# Fitting a minibinder to the helices of a CopG domain protein

The surface this binder covers is mostly helical, with aromatic and aliphatic side chains set among charged ones. It belongs to a bacterial ribbon-helix-helix protein, a CopG domain-containing protein, and the binder is a four-helix design of 91 residues. Nothing here has been assayed: all structures and effects on binding are computed predictions.

Target sequence: MEMGRTTKVVGFSVPPALEREMELVAKQERRTKSELFREMFRLYKRFRQQQDQEDEAWVMNLIREAKEEQATNPKSPDELVADLKAFAYEFSKRAKELGITGKDVNRIIYESRKRWGTA

Starting binder: MDFLSALVAVANRIFSRLDEAESDEEKIRIILKGISILFALLEQLSSEEESEEIAESFIRFLIYGVEAAEDEEEDPSFQTLLRAMEKYLRQ

Predicted complex (target, then binder):
Amino acid sequence: MEMGRTTKVVGFSVPPALEREMELVAKQERRTKSELFREMFRLYKRFRQQQDQEDEAWVMNLIREAKEEQATNPKSPDELVADLKAFAYEFSKRAKELGITGKDVNRIIYESRKRWGTA
Amino acid sequence: MDFLSALVAVANRIFSRLDEAESDEEKIRIILKGISILFALLEQLSSEEESEEIAESFIRFLIYGVEAAEDEEEDPSFQTLLRAMEKYLRQ
């Protein structure tokens, strides 16, 4: 019976132990390997979407709070420069205490240039 | 002005998150996310060419602070980056 669309075959290599586990799980759940793969991929997409939403919410809340601070605590240019210098000093100190290095920062810049997006 | 004010406000919110964090793992994530956000903010608020120079200068200013505390040798080009960043931050 044709629905006007055909399925595609997807193939990949897996370690033998993983193949045995996948086959066991499929049998226990009364599913074909194809059905199991479709469900695994659907759950993976949902998980990635949830992580993206959590990161977006964290950023949006941070920006909202920053806008509220700007509105309630306007500062002169000299004050802003002084604040940013103090931030850089304290940020560097805390990053050093946590073992974050300049190499870690360079890696973040490289990842951002590949595209700051869904990871 | 709005650019510098936005940058400082975002930086302050990153510190607020760090002060609330309960574990080193959480603090590390906040710092790394904070660097990403500050870099993205710098790229969005300036021209593409100018934003890359400013973002790199600001991020290297942060790196220099960490590495200066580790007694790494001075780099004349890094001093030039620090001066460029201070100039852009005062605009």
């Amino acid at each position: 019976m044709e629905m006007g669309r055909t399925t595609k075959v997807v193939g990949f290599s897996v370690p033998p132990a993983l193949e045995r586990e996948m086959e066991l799980v499929a049998k226990q759940e009364r599913r074909t390997k194809s059905e199991l793969f479709r469900e695994m991929f659907r759950l993976y997409k949902r998980f990635r979407q949830q992580q993206d939403q959590e990161d977006e919410a964290w950023v949006m809340n941070l920006i909202r709070e920053a806008k509220e601070e700007q509105a309630t605590n306007p500062k002169s240019p000299d004050e802003l420069v002084a604040d940013l210098k103090a931030f850089a000093y304290e940020f560097s100190k805390r990053a050093k205490e946590l073992g974050i290095t300049g190499k870690d920062v360079n890696r973040i810049i490289y990842e951002s240039r590949k595209r700051w997006g869904t990871a | 002005m709005d650019f510098l004010s936005a940058l400082v406000a975002v930086a302050n919110r990153i510190f607020s998150r760090l002060d609330e964090a309960e574990s080193d793992e959480e603090k590390i994530r906040i710092i790394l996310k904070g660097i990403s956000i500050l870099f993205a903010l710098l790229e969005q608020l300036s021209s593409e060419e100018e934003s890359e120079e400013i973002a790199e200068s600001f991020i290297r200013f942060l790196i220099y602070g960490v590495e200066a505390a580790e007694d790494e040798e001075e780099d004349p080009s890094f001093q030039t980056l620090l001066r460029a960043m201070e100039k852009y931050l005062r605009q």

Each step applies several mutations to the parent sequence, the best binder so far. Because they arrive together, the role of any one mutation can only be inferred.

## The aromatic faces of the target

Following p.Phe15Tyr/p.Ile30Gly/p.Phe39Tyr, the target is predicted to be bound far worse than by the parent sequence. Binder Phe15 normally rests on target Phe87, Glu90 and Phe91, Ile30 on target Trp58, and Phe39 on target Ile109 and Ser112. The variant cannot be placed reliably, so its contacts are unknown. Burying hydroxyl groups may be costly, and glycine may loosen the helix. The parent sequence stays.

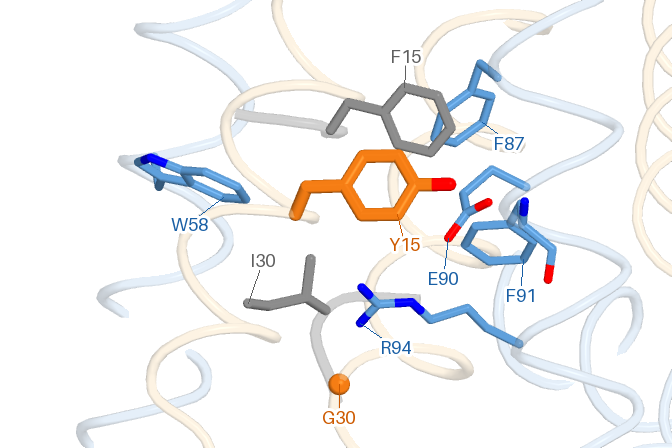
Binder p.Phe15Tyr and p.Ile30Gly with target Trp58, Phe87 and Phe91, old side chains in gray, new in orange and target residues in blue. Here and below, any dashes link polar atoms that lie close in one sampled model; some don't hold up in repeat predictions, and the text doesn't count them.

The p.Val8Ala/p.Ala11Gly/p.Phe58Val variant is assessed next, and its predicted binding is far weaker. In the parent sequence these three residues together cover target Leu80, Asp83, Leu84 and Phe87. No dependable model of the new complex emerges, but every replacement is smaller, which probably hollows out this largely nonpolar contact. The mutations are dropped.

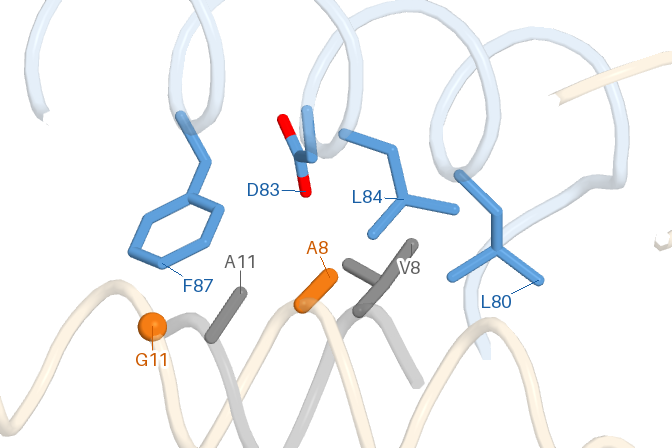
Binder p.Val8Ala and p.Ala11Gly beside target Leu80, Asp83, Leu84 and Phe87.

## The charged borders and their neighbors

When p.Arg13Ala/p.Lys33Arg/p.Val66Pro is introduced, predicted binding holds steady. Binder Ala13 gives up the salt bridge to target Glu69 and sits against target Trp58 and Leu62. Binder Arg33 keeps the bridge to target Asp55 and adds Asp52 and Gln51, while Pro66 keeps target Ser92 but loses Lys96. Gains may offset losses, and the parent sequence stays.

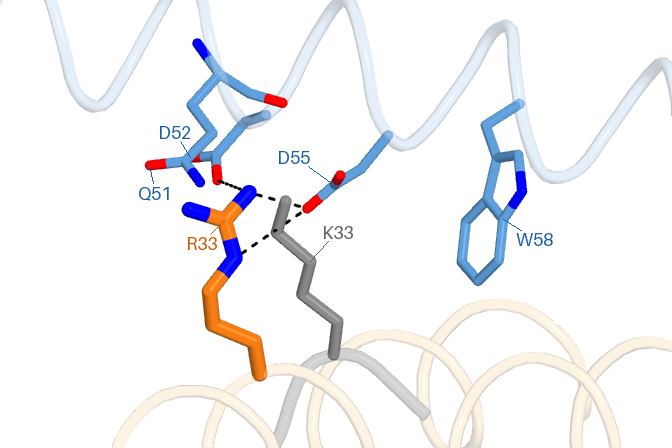
Binder p.Lys33Arg among target Gln51, Asp52, Asp55 and Trp58.

After p.Glu52Val/p.Glu67Lys/p.Ala69Ser, the target is expected to be bound worse. Binder position 52 grazes target Arg113 either way, while loop positions 67 and 69 lose faint contacts with target Gly102 and Lys96. These small changes explain little, though removing two acids near basic target residues could matter. None is kept.

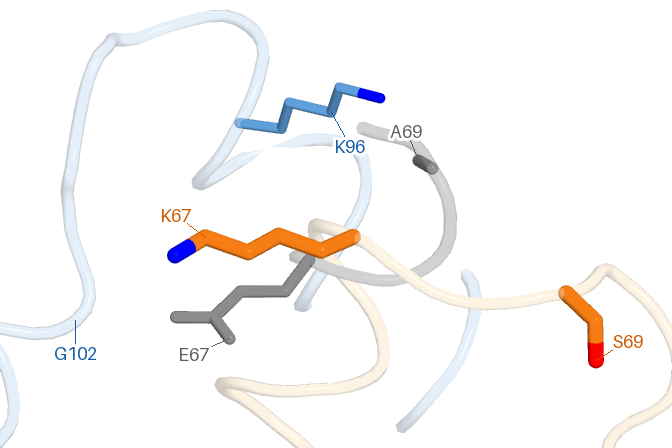
Binder p.Glu67Lys and p.Ala69Ser with target Lys96 and Gly102.

For the p.Asn12Val/p.Arg17Tyr/p.Gly65Ala variant, modelled binding is far weaker than that of the parent sequence. Binder Val12 cannot make asparagine's hydrogen bond to target Glu69. Binder Tyr17 loses both arginine's salt bridge to target Glu65 and its packing against Trp58 and Leu62. New contacts from binder Ala65 to target Ala88, Tyr89 and Ser92 apparently cannot compensate, and the variant is discarded.

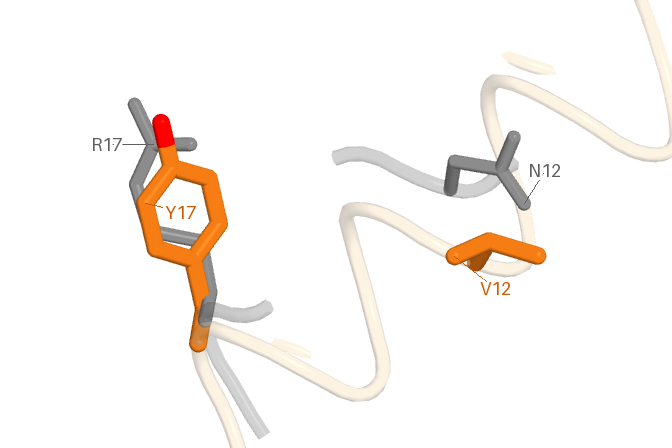
Binder p.Arg17Tyr and p.Asn12Val, with the old binder overlaid on the new pose and no target residue near enough to draw.

With p.Ala40Lys/p.Phe61Met/p.Ile63Leu introduced, computed binding declines. Binder Lys40 and Met61 still meet target Trp116 and Ala88, respectively, and Leu63 keeps target Val105 but loses Gly102. Hydrogen bonds from the binder's first helix to target Glu69 and Gln70 also disappear. The local contacts single out no cause, and the parent sequence stays.

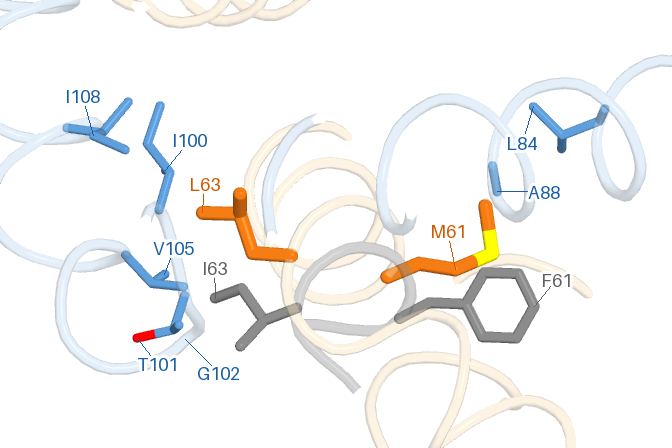
Binder p.Ile63Leu and p.Phe61Met near target Ala88, Gly102 and Val105.

Following p.Arg13Leu/p.Phe39Glu/p.Ala69Gln, the target is predicted to be bound far worse. Binder Leu13 touches target Trp58 in place of Leu62, Glu65, Ala66 and Glu69. Binder Glu39 bonds to target Ser112 and Arg113 but leaves Ile109, and Gln69 only brushes target Tyr89. The new polar bonds seem a poor trade for the lost packing and salt bridge. Nothing carries forward.

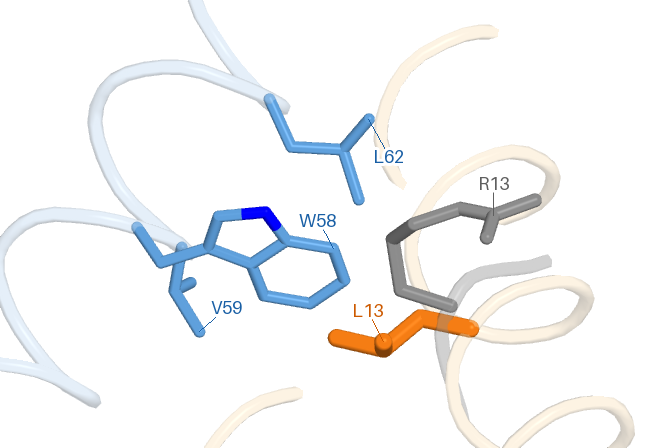
Binder p.Arg13Leu with target Trp58, Val59 and Leu62, the old binder overlaid on the new pose.

## Along the binder's first helix and around the rim

The p.Ala6Phe/p.Glu52Arg/p.Tyr64Leu variant comes next, and its predicted binding is stronger than that of the parent sequence. Where binder Ala6 hardly reaches target Gln70, phenylalanine spreads across target Ile63, Ala66, Lys67 and Gln70. Binder Leu64 settles on target Gly102, whereas tyrosine has no stable partner. The added nonpolar coverage plausibly outweighs placing binder Arg52 near the like charge of target Arg113. This variant becomes the parent sequence.

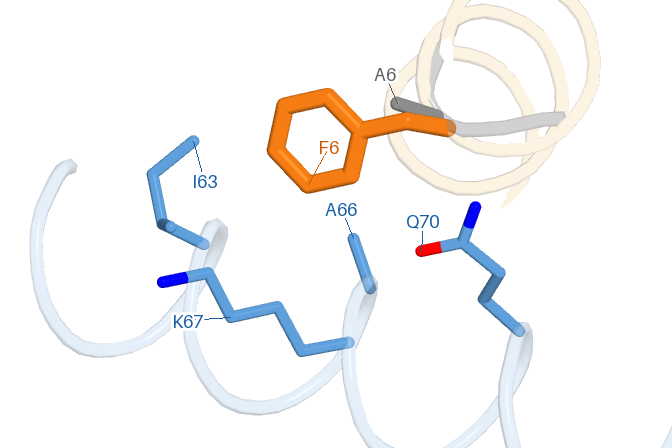
Binder p.Ala6Phe with target Ile63, Ala66, Lys67 and Gln70.

When p.Asp24Asn/p.Phe78Val/p.Leu82Asp is introduced, modelled binding is about unchanged. Binder Asn24 still lies against target Leu98. In the binder's fourth helix, Val78 loses target Tyr89, while Asp82 turns packing against target Lys85 into a salt bridge. This edge appears tolerant, but the mutations are not retained.

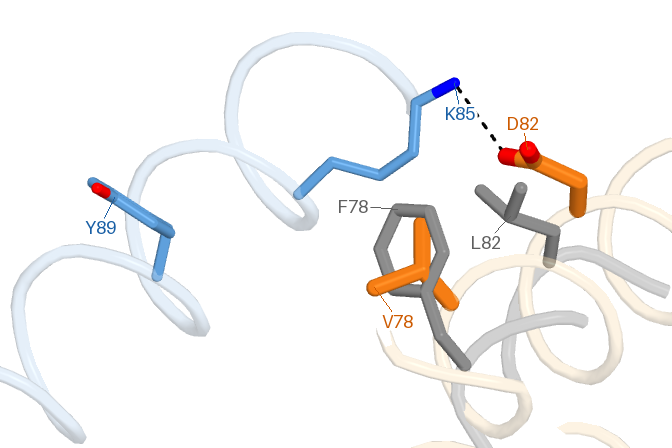
Binder p.Phe78Val and p.Leu82Asp beside target Lys85 and Tyr89.

After p.Leu4Phe/p.Asp24Glu/p.Ile37Val, the target is expected to be bound about as well as before. Binder Phe4 only skims target Leu80, Glu24 keeps target Leu98, and the shorter Val37 holds target Val59 but loses Trp58. Packing gained elsewhere, including binder Ile14 on target Leu62, may balance this. The parent sequence stays.

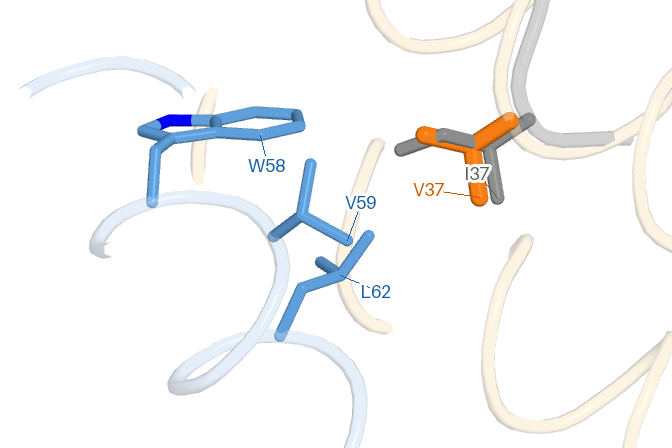
Binder p.Ile37Val with target Trp58, Val59 and Leu62.

For p.Ala9Arg/p.Arg13Asn/p.Lys27Ser, computed binding is far weaker. Binder Arg9 adds hydrogen bonds to the target backbone at Glu69 and Asn73, and Ser27 sits closer to target Leu98. Binder Asn13 bonds to the backbone of target Leu62 but forfeits arginine's packing and salt bridge. Binder Asn12 also lets go of target Glu69, so stripping that acid of its partners may be the cost. The set is dropped.

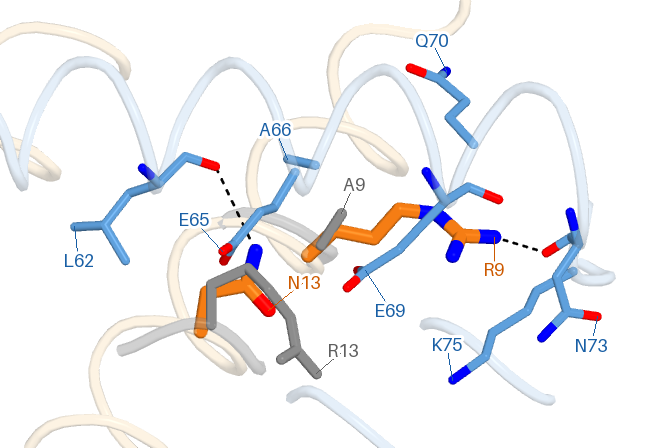
Binder p.Ala9Arg and p.Arg13Asn along target Leu62, Glu65, Glu69 and Asn73.

## The second and third helices and the contacts around them

When p.Val10Thr/p.Ile35Ser/p.Ile63Val enters the parent sequence, predicted binding improves. The mutated sites do not explain why: binder Thr10 remains marginal, Ser35 draws back from target Phe91 and Ile108, and Val63 keeps target Val105 but loses Ile100. The helices may simply seat better, since binder Ile14 now meets target Leu62, binder Arg17 bonds to the backbone of target Trp58, and binder Glu56 rests on target Arg113. All three mutations carry forward.

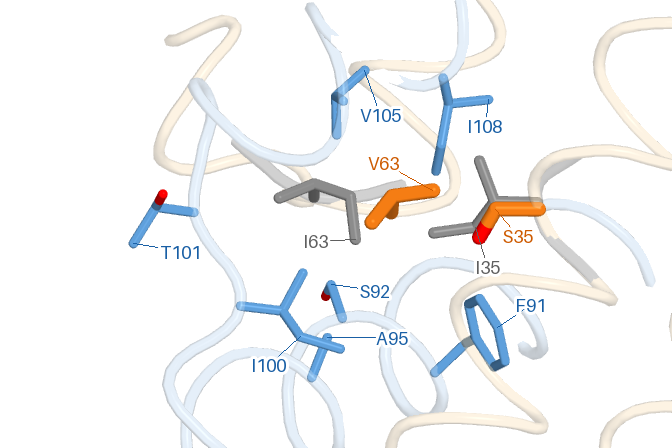
Binder p.Ile63Val and p.Ile35Ser among target Phe91, Ile100, Val105 and Ile108.

Following p.Asn12Gln/p.Ile28Lys/p.Glu43Asp, the target is predicted to be bound about equally well. Binder Gln12 moves its hydrogen bond from target Glu69 to Asp83, Lys28 shifts from target Leu98 to Ile100, and Asp43 preserves the salt bridge to target Arg113. Each position keeps a partner, which may explain the tie. The parent sequence stays.

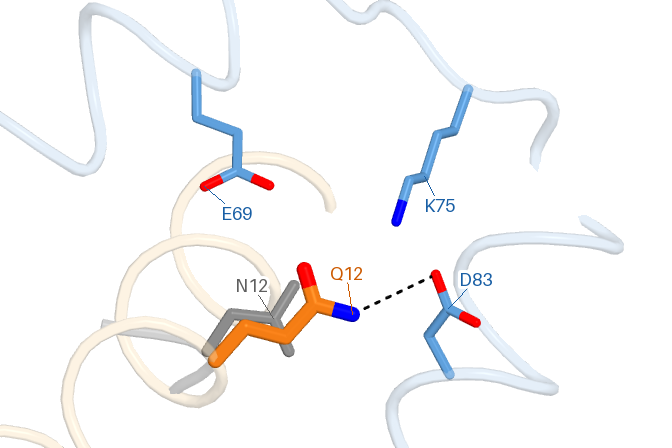
Binder p.Asn12Gln with target Glu69, Lys75 and Asp83.

The p.Asp2Thr/p.Phe39Leu/p.Leu62Asn variant is assessed here, and its modelled binding is weaker. Binder Thr2 retains the backbone hydrogen bond to target Gln70. Binder Leu39 gains target Ile108 but leaves Arg113, which also loses its bridge to binder Glu43. Binder Asn62 adds a backbone bond to target Ser92, yet sets a polar amide against target Phe87 and Ala88, probably a poor match. The variant is set aside.

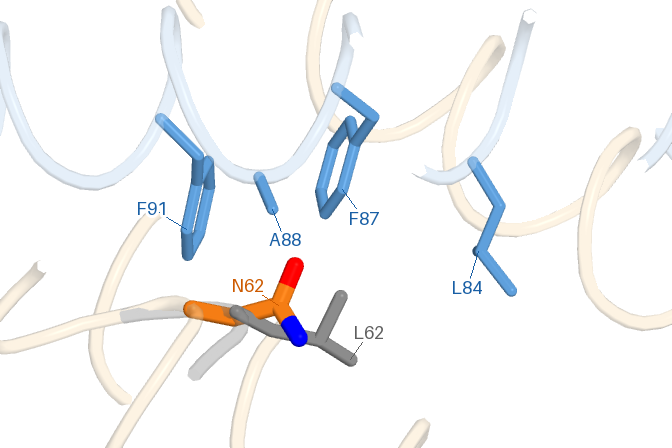
Binder p.Leu62Asn beside target Leu84, Phe87, Ala88 and Phe91.

With p.Arg17Phe/p.Ile31Trp/p.Arg60Tyr introduced, predicted binding falls sharply. The binder shifts position, and its Trp31 lands on target Leu84 and Phe87, away from isoleucine's niche among Phe91, Arg94, Ala95 and Ile100. Binder Phe17 exchanges target Trp58, Leu62 and Glu65 for Met60 and Ile63. Binder Tyr60 trades a hydrogen bond to target Asn106 for contact with Ser112 and Arg113. The rings may not fit the original arrangement, and none is kept.

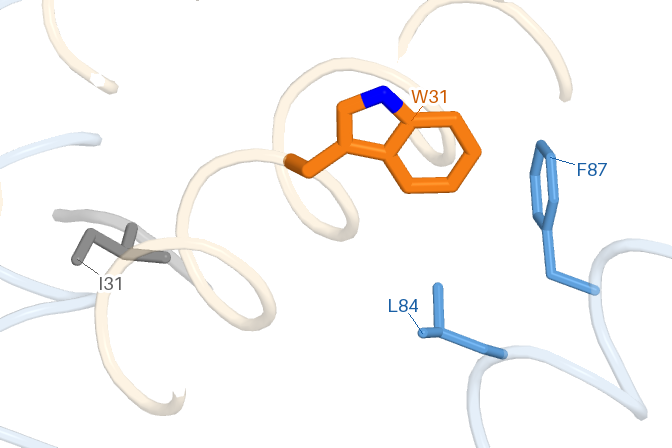
Binder p.Ile31Trp with target Leu84 and Phe87, the old binder overlaid on the new pose.

## The surfaces near target Asp55, Leu80 and Leu98

After p.Ile28Lys/p.Lys33Arg/p.Glu73Gly, the target is expected to be bound about as well as by the parent sequence. Binder Lys28 again swaps target Leu98 for Ile100, Arg33 maintains lysine's contacts with target Asp55 and Trp58, and position 73 has no lasting contact either way. Either basic residue seems to serve at 33. The parent sequence stays.

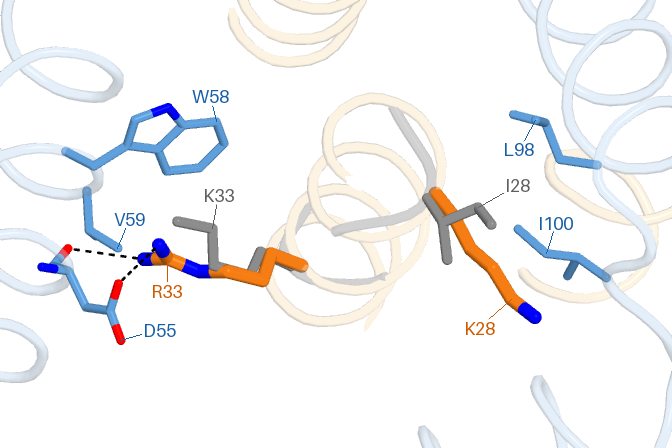
Binder p.Lys33Arg and p.Ile28Lys with target Asp55, Trp58, Leu98 and Ile100.

For p.Leu4Phe/p.Ile28Lys/p.Gln79Glu, computed binding is on par with that of the parent sequence. Binder Phe4 extends from target Leu80 to Val81 and Leu84, but binder Leu7 loses that same Leu84, suggesting that packing is merely redistributed. Binder Lys28 moves to target Ile100, and Glu79 gains a salt bridge to target Lys85, perhaps too exposed to add much. These mutations are not adopted.

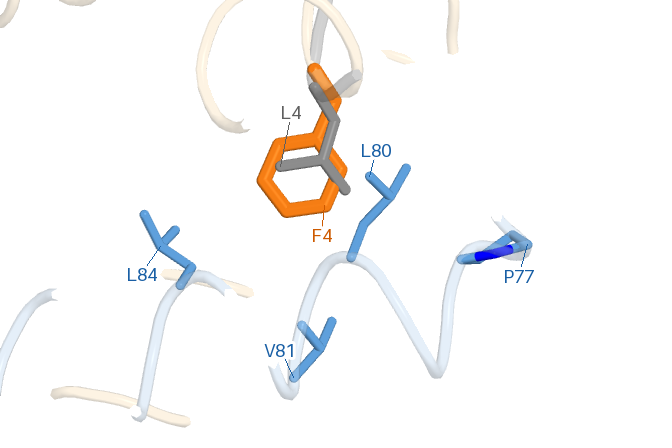
Binder p.Leu4Phe near target Pro77, Leu80, Val81 and Leu84.

When p.Lys33Arg/p.Phe78Tyr/p.Gln79Glu is introduced, predicted binding holds steady. Binder Arg33 keeps target Asp55 and Trp58, Tyr78 loses phenylalanine's contact with target Lys85, and Glu79 finds no stable partner this time. The fourth helix's contacts appear to matter little, and the parent sequence stays.

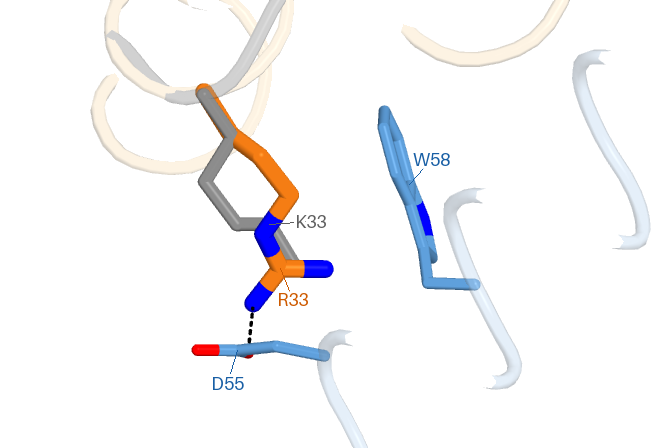
Binder p.Lys33Arg with target Asp55 and Trp58.

## The interface as a whole

The best design carries p.Ala6Phe/p.Val10Thr/p.Ile35Ser/p.Glu52Arg/p.Ile63Val/p.Tyr64Leu and is predicted to bind far better than the starting binder.

Final binder: MDFLSFLVATANRIFSRLDEAESDEEKIRIILKGSSILFALLEQLSSEEESREIAESFIRFLVLGVEAAEDEEEDPSFQTLLRAMEKYLRQ

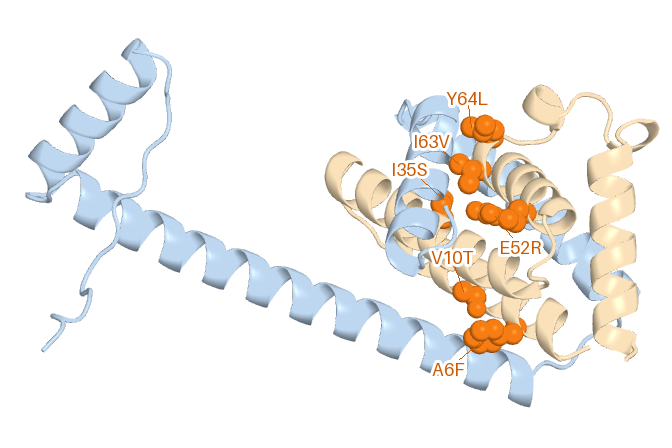
The final complex, with the target in pale blue, the binder in pale orange and side chains that differ from the start as orange spheres.

The predictions favor a broad nonpolar center. Binder Val8, Ala11, Phe15, Ile31, Phe58 and Leu62 cover the target from Leu80 to Ile100, while binder Ile30 and Ile37 meet target Trp58. Binder Phe39 lies on target Ile109, Ser112 and Arg113, and every step replacing it fares worse. The favored combinations put an aromatic ring at binder position 6, leucine at 64, and smaller side chains at 35 and 63, though no mutation is tested alone.

Around that center, the predictions favor long basic side chains facing the target's acids: binder Arg17 at target Glu65, Lys33 or Arg33 at target Asp55, and Arg13 at target Glu69. Alanine is tolerated at 13 in one combination, so that bridge is not always required. Binder positions 4, 24, 28, 78, 79 and 82 accept the substitutions tried.

The combinations to avoid, on these predictions, shrink binder positions 8, 11 and 58 together, put glycine in the contacting helices, add polarity at 15, 39 or 62, or place aromatic rings at 17 and 31.